# Fitting a nanobody to a Bacillota helix-turn-helix protein

How does a binder grip a surface where greasy side chains sit among amides and charges? Burying hydrocarbon is usually favorable, but polar groups need new partners for the water they give up. That is the problem at this largely helical site on a TFIIEalpha/SarR/Rpc3 HTH domain-containing protein from Bacillota.

Target sequence: MLQITLPEYFVQVNNRLPEEAGRVLNALTEHGGMNKEELSLTSKVKRAVLDHVIMQLYALGLINVNTEGKSKICSLTGLGMDFLTIEANNDIEGLG

The starting binder, a 122-residue nanobody: QVQLQESGGGLVQPGGSLRLSCAASGFHIVAVSMSWVRQAPGEGREWVSRIDSFPGRRYYADSVKGRFTIARDNVKNTLYLLMDSLKSDDTAVYYCARSLLPDDDLEGFDYWGQGTQVTVSS

Computed backbone of the complex, before any changes:
């Protein structure tokens, strides 16, 4: 039986995501939705790594990837915005 | 728009403690690398500590290791530097700075606060 809250689960997600995921989420926060090429440049995440990060974030429901013509546009979901502002994702522990 | 504002500096006796804060807006500190950098009178800027994005690894300059602790509060979007066992050599203006890459190199910091003065004297 699953017995953790969503915030507790997100603490575990926070402990597992790669640092590059932070840069991707930051870019989407600051600039809104963008295609993969723009996201790679803005987040400073190389394309090969970016593709993996996008799939991780998409699978977690933190971003959407929508097709607009030839481009795939990445954007934050409501859950992605909540994840970035949710309480206690290792913020007060002082331990790494 | 990105802003960083430090506070918590002041005059403190040797051996004392102080907590610096850096309030951030325009981005989420959990998502990037955040550093403390200090500048003593007549000296260049010296990197002090960094906390990276996920999972939040912390790094310290040898001169402060064991005495300073970097921390963050993602709800308040605030970075902290907890300074213990302060020495006169710690007297400096302390800046918080953001880097998109996890980097100790000052050229990699794209946003800086205005600084807060810490003075350690008897």
């Amino acid at each position: 039986m699953l017995q953790i809250t969503l915030p507790e689960y997100f603490v575990q997600v926070n402990n597992r995501l790669p640092e590059e995921a932070g840069r991707v989420l930051n870019a989407l926060t600051e600039h809104g939705g963008m295609n993969k090429e723009e996201l790679s440049l803005t987040s400073k995440v190389k394309r090969a790594v970016l593709d993996h990060v996008i799939m991780q974030l998409y699978a977690l429901g933190l971003i959407n990837v929508n097709t607009e013509g030839k481009s795939k546009i990445c954007s934050l979901t409501g859950l992605g915005m909540d994840f970035l502002t949710i309480e206690a994702n290792n913020d007060i522990e002082g331990l790494g | 728009q990105v802003q960083l504002q430090e506070s918590g500096g002041g005059l403190v006796q040797p051996g004392g403690s102080l907590r610096l804060s850096c309030a951030a807006s325009g981005f989420h500190i959990v998502a990037v690398s955040m550093s403390w950098v200090r500048q003593a009178p007549g000296e260049g800027r010296e990197w002090v500590s960094r906390i990276d994005s996920f999972p939040g690894r912390r790094y310290y300059a040898d001169s402060v290791k064991g005495r300073f602790t970097i921390a963050r509060d993602n709800v308040k979007n605030t970075l902290y530097l907890l300074m213990d066992s302060l020495k006169s050599d710690d007297t400096a203006v302390y800046y918080c700075a953001r880097s998109l890459l996890p980097d100790d190199d000052l050229e990699g910091f794209d946003y800086w606060g205005q600084g807060t003065q810490v003075t350690v004297s008897s």

Every structure and binding outcome here is a computational prediction, not a measurement. Numbering runs sequentially along each chain, without an antibody scheme. All substitutions are in the binder, and each round is compared with the parent sequence, the best design so far.

## Round 1: F54W + P55S

How does F54W + P55S compare with the starting sequence?

Result: It probably underperforms by a wide margin. In the parent's CDR2 loop, F54 nestles among target N14, L17, A21, G22, L25 and F83, while P55 touches target N15. The variant cannot be placed reliably. Tryptophan may be too bulky, or serine may loosen the loop.

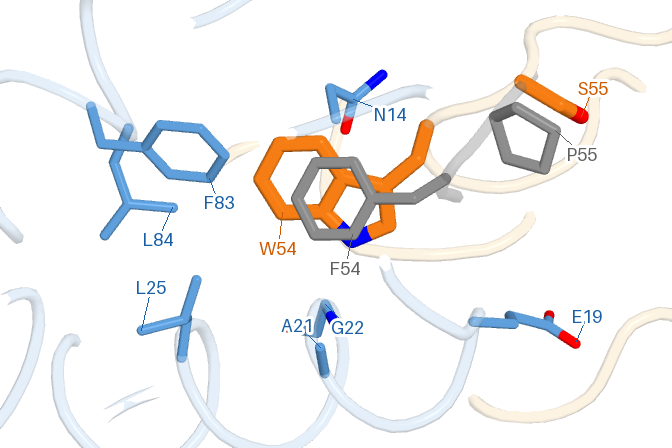
F54W + P55S, with old side chains in gray, new ones in orange and target residues, including N14, G22 and F83, in blue. The close-ups each come from a single predicted structure, whose polar contacts are dashed; the text goes by what most predictions agree on, which may be fewer bonds.

## Round 2: P55K

What happens to binding with P55K?

Result: Predicted binding increases. Lysine keeps the contact with target N15 and adds a backbone-to-backbone hydrogen bond with target N14, although some contacts elsewhere disappear. Proline lacks a backbone NH, so replacing it may free the main chain to bond. P55K is carried forward.

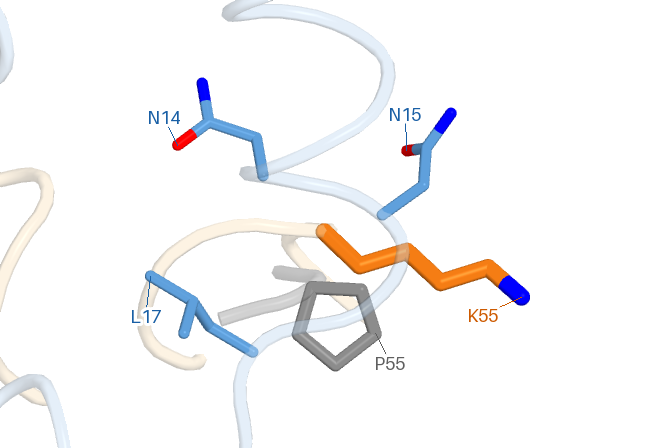
P55K beside target N14, N15 and L17.

## Round 3: D52N + F54L

Would D52N + F54L make the binder better?

Result: Probably, yes. D52 has no steady partner, whereas N52 hydrogen-bonds to target E19, plausibly because an amide suits an acidic neighbor. L54 keeps the phenylalanine's hydrophobic contacts and adds a backbone hydrogen bond to target N14. Either substitution could drive the gain, and both join the parent sequence.

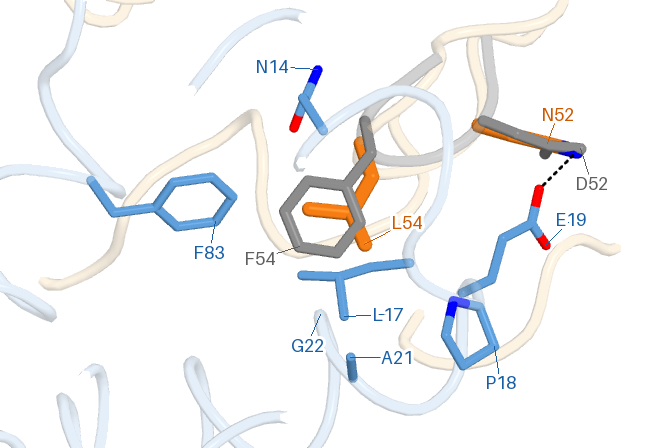
D52N + F54L among target N14, L17, E19, G22 and F83.

## Round 4: G26N + R58Y

Is G26N + R58Y likely to gain or lose affinity?

Result: It is predicted to lose affinity. Position 26 in CDR1 only grazes target E30 either way. R58 in CDR2 forms a salt bridge and a hydrogen bond with target D91, which tyrosine scarcely reaches. Losing that pairing is the likelier cause.

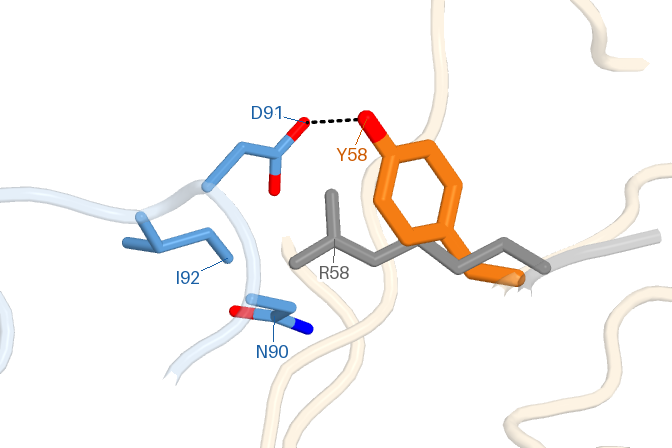
R58Y near target N90, D91 and I92.

## Round 5: K55L

How does K55L fare against the parent sequence?

Result: It probably performs far worse. Both side chains rest against target N15, so local contacts do not explain the drop. Binder R58 loses contacts with target D91, and leucine may suit this polar edge less well than lysine.

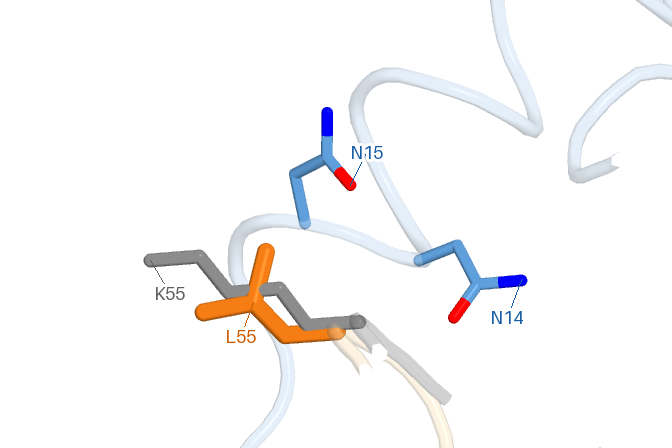
K55L next to target N14 and N15.

## Round 6: A31L + L54V

What does A31L + L54V do to binding?

Result: Predicted binding falls sharply, and no dependable binding mode emerges. A31 in CDR1 lies against target G22 and N26, where leucine may not fit. Valine at 54 is shorter and branches nearer the backbone, so it may fall short of target L17 and F83. Either could be responsible.

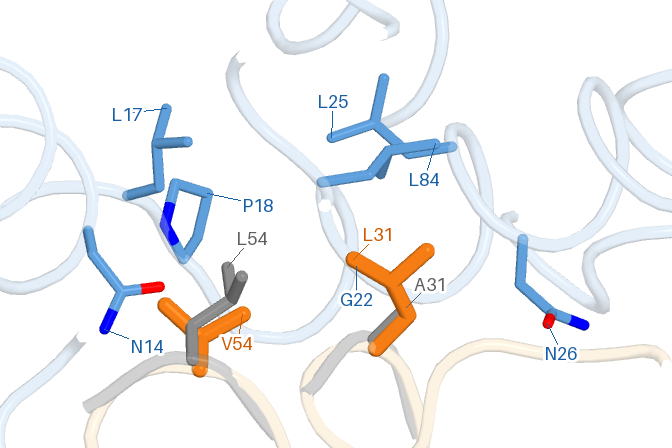
A31L + L54V with target N14, L17, G22 and N26.

## Round 7: L101D

Would L101D improve the binder?

Result: Probably not; it looks unchanged. L101 in CDR3 leans on target R23. Aspartate could in principle pair with that arginine, but hardly reaches it. New hydrogen bonds from binder A31 and S53 may offset the lost packing. The parent keeps L101.

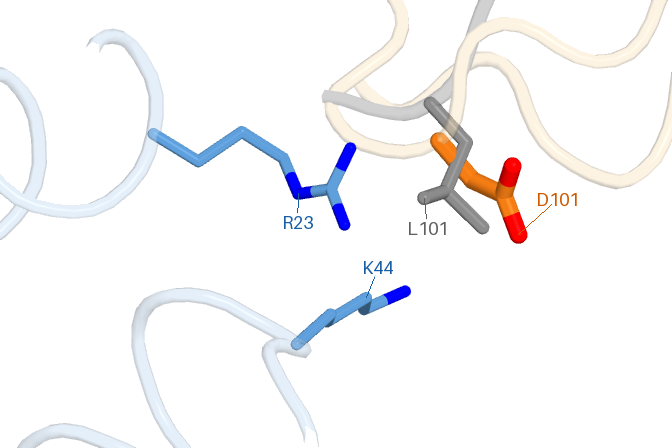
L101D near target R23 and K44.

## Round 8: N52D + P102E

Should affinity rise or fall with N52D + P102E?

Result: It is expected to fall. E102 in CDR3 gains a salt bridge with target R23, but D52 trades a hydrogen bond to target E19 for a close approach of like charges. E102 also presses against that glutamate, so repulsion may outweigh the new bridge.

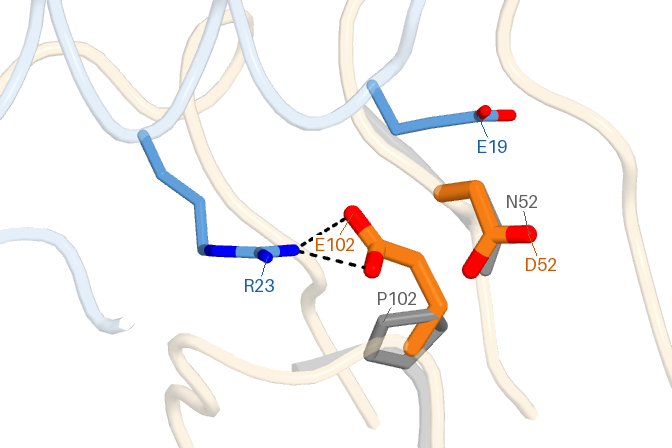
N52D + P102E beside target E19 and R23.

## Round 9: G26R

How does G26R measure up to the parent sequence?

Result: It probably matches it. Like glycine, arginine only brushes target E30, and no salt bridge forms. Some contacts with target D91 fade without evident cost. G26 stays.

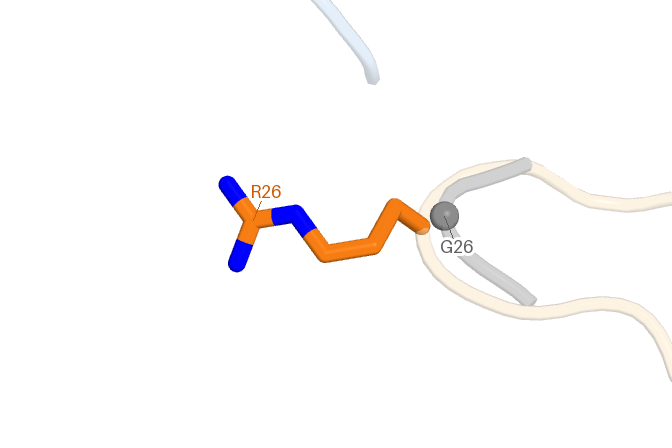
G26R, with no target residue close enough to draw.

## Round 10: H28F

How does binding respond to H28F?

Result: Predicted binding stays put. H28 in CDR1 sits against target T29 and L84, and phenylalanine extends that footprint to target M81 and T85. The broader contact brings no clear benefit, so H28 remains.

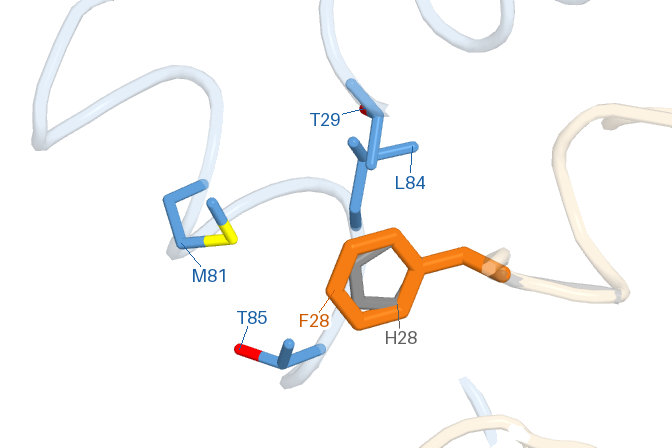
H28F among target T29, M81, L84 and T85.

## Round 11: F27L + P102H

Would F27L + P102H give a better binder?

Result: Probably not; it looks much worse. H102 hydrogen-bonds to target E19, which proline only skims, while position 27 stays marginal to the interface. Binder R58 loses contacts with target D91, but the contacts do not clearly explain so large a drop. F27 may help hold CDR1 in shape.

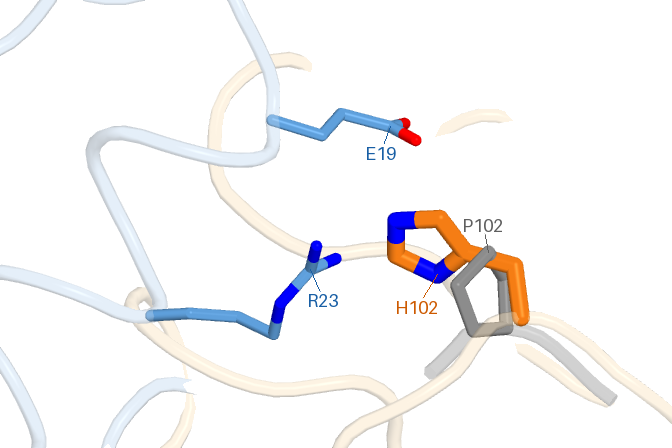
P102H next to target E19 and R23.

## Round 12: V30L + I51R

Is V30L + I51R likely to gain or lose affinity?

Result: It is predicted to gain affinity. The longer L30 in CDR1 reaches target F83 as well as L84. In CDR2, R51 forms a salt bridge with target D91, which isoleucine hardly meets. Framework residues R72 and D73 add hydrogen bonds to the same target loop, although binder L54 and R58 each lose one. Both substitutions are carried forward, their separate contributions unknown.

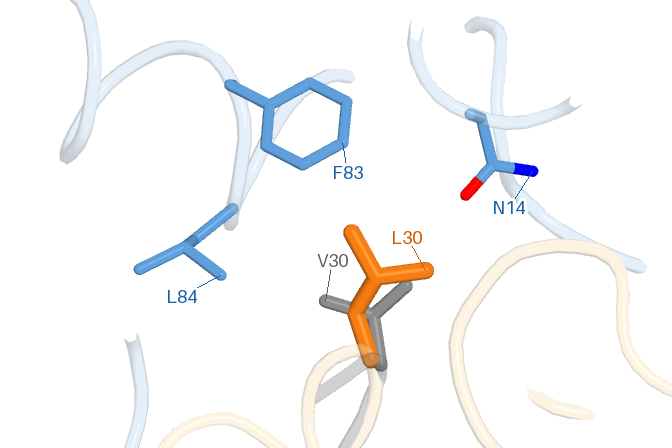
V30L beside target N14, F83 and L84.

## Round 13: L30F + L54F

How does L30F + L54F compare with the new parent sequence?

Result: It probably underperforms. F30 adds contacts with target N14 and N89, and F54 with target A21. However, binder A31 slips off target N26, and binder N52 loses its hydrogen bond to target E19. Two rings around target F83 may crowd the interface.

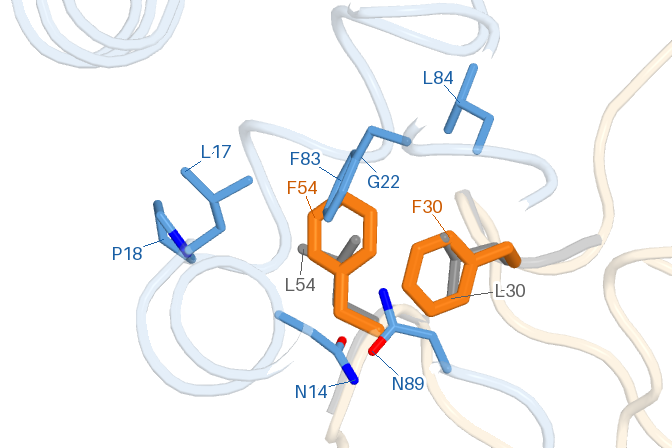
L30F + L54F with target N14, L17, F83, L84 and N89.

## Round 14: L54Y

What happens to binding with L54Y?

Result: Predicted binding drops steeply. Leucine fits against target L17, G22 and F83, whereas the tyrosine variant has no trustworthy placement. Since phenylalanine can occupy this spot, the extra hydroxyl is the likely problem, adding length and polarity in a greasy recess.

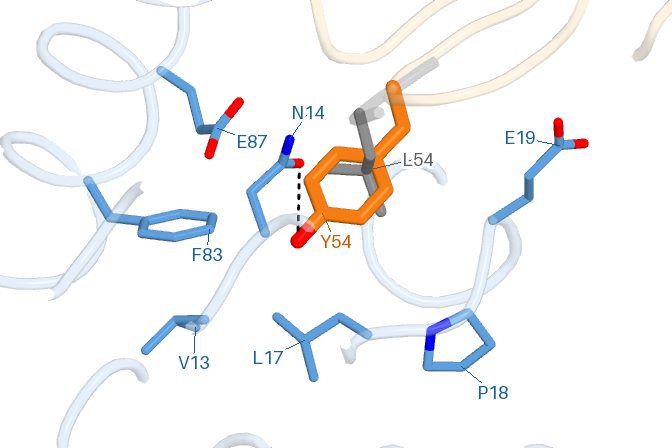
L54Y among target N14, L17, P18 and F83.

## Round 15: S53R + L54I

Would S53R + L54I make the binder better?

Result: Probably not; it looks far worse. S53 only grazes target E19, and although arginine offers the opposite charge, no convincing complex forms. Arginine may be too large, or isoleucine, branched like valine, may fit poorly against target L17 and F83.

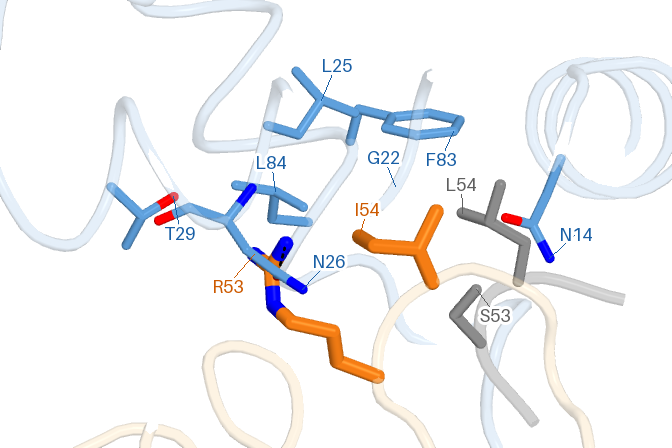
S53R + L54I near target N14, G22, L25, N26 and F83.

## Round 16: A31T + R51I

Should affinity rise or fall with A31T + R51I?

Result: It is expected to fall a long way. T31 keeps alanine's contacts and adds a hydrogen bond to target N26, while I51 gives up the salt bridge with target D91. The lost charge pair, threonine's bulk or both could be at fault.

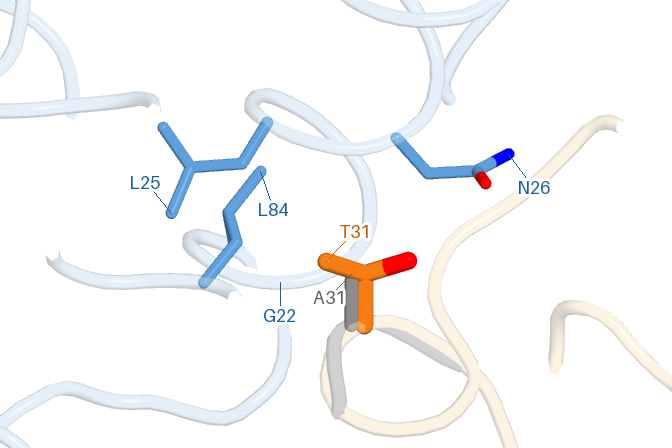
A31T beside target G22, L25, N26 and L84.

## Round 17: A31T + L100E

How does A31T + L100E fare against the parent sequence?

Result: It probably underperforms badly. T31 again hydrogen-bonds to target N26, and E100 in CDR3 replaces leucine's packing against target K44 with a salt bridge. Meanwhile, binder N52 loses its hydrogen bond to target E19. Suspicion falls on A31T, shared with the previous round, but it is never tested alone.

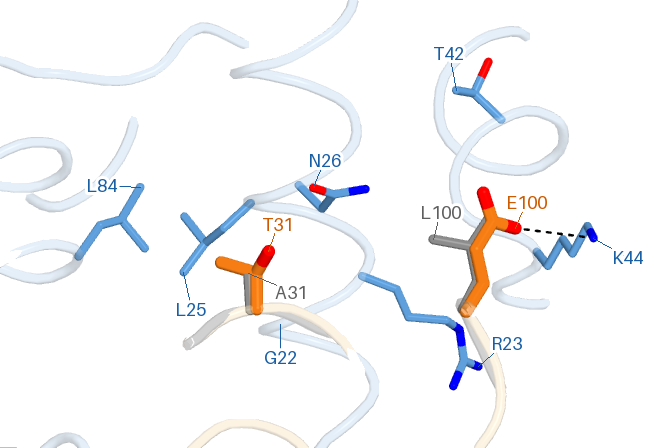
A31T + L100E with target G22, N26, K44 and L84.

## What this target wants from a binder

The best design comes from round 12 and carries V30L + I51R + D52N + F54L + P55K. It is predicted to bind far better than the start, with a confidently modelled interface.

Final sequence: QVQLQESGGGLVQPGGSLRLSCAASGFHILAVSMSWVRQAPGEGREWVSRRNSLKGRRYYADSVKGRFTIARDNVKNTLYLLMDSLKSDDTAVYYCARSLLPDDDLEGFDYWGQGTQVTVSS

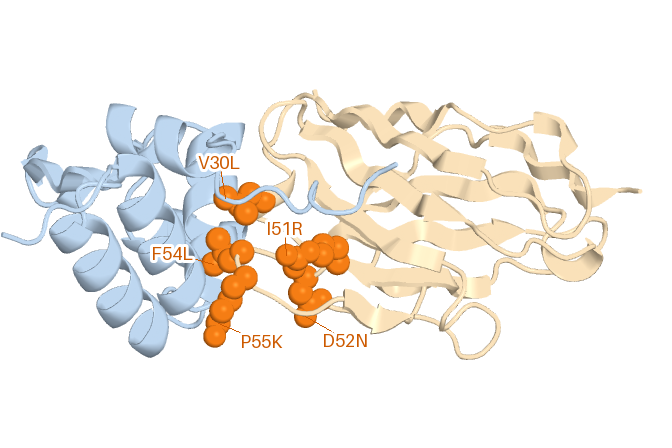
The final complex, with the target in pale blue, the binder in pale orange and side chains that differ from the start as orange spheres.

At the hydrophobic center, the predictions favor moderate size: binder L54 against target L17, G22 and F83, binder L30 against target F83 and L84, and a small A31 facing target G22 and N26. Tyrosine at 54 fares very poorly on its own. So do paired substitutions that put tryptophan, valine or isoleucine there, or that enlarge position 31.

Around that center, they favor complementary polar groups: a neutral N52 beside target E19, lysine over proline or leucine at 55 beside target N14 and N15, and arginines at 51 and 58 for target D91. Framework residues 72 to 74 hydrogen-bond to the target loop from N89 to D91. In CDR3, R98 pairs with target E30, while L100 and L101 cover target K44.

The predictions argue against placing acids beside target E19 or withdrawing positive charge from target D91. The single substitutions tried at binder positions 26, 28 and 101 make little difference. Several variants gain a hydrogen bond or salt bridge and still fare worse, so each new contact has to be weighed against the fit of the whole interface.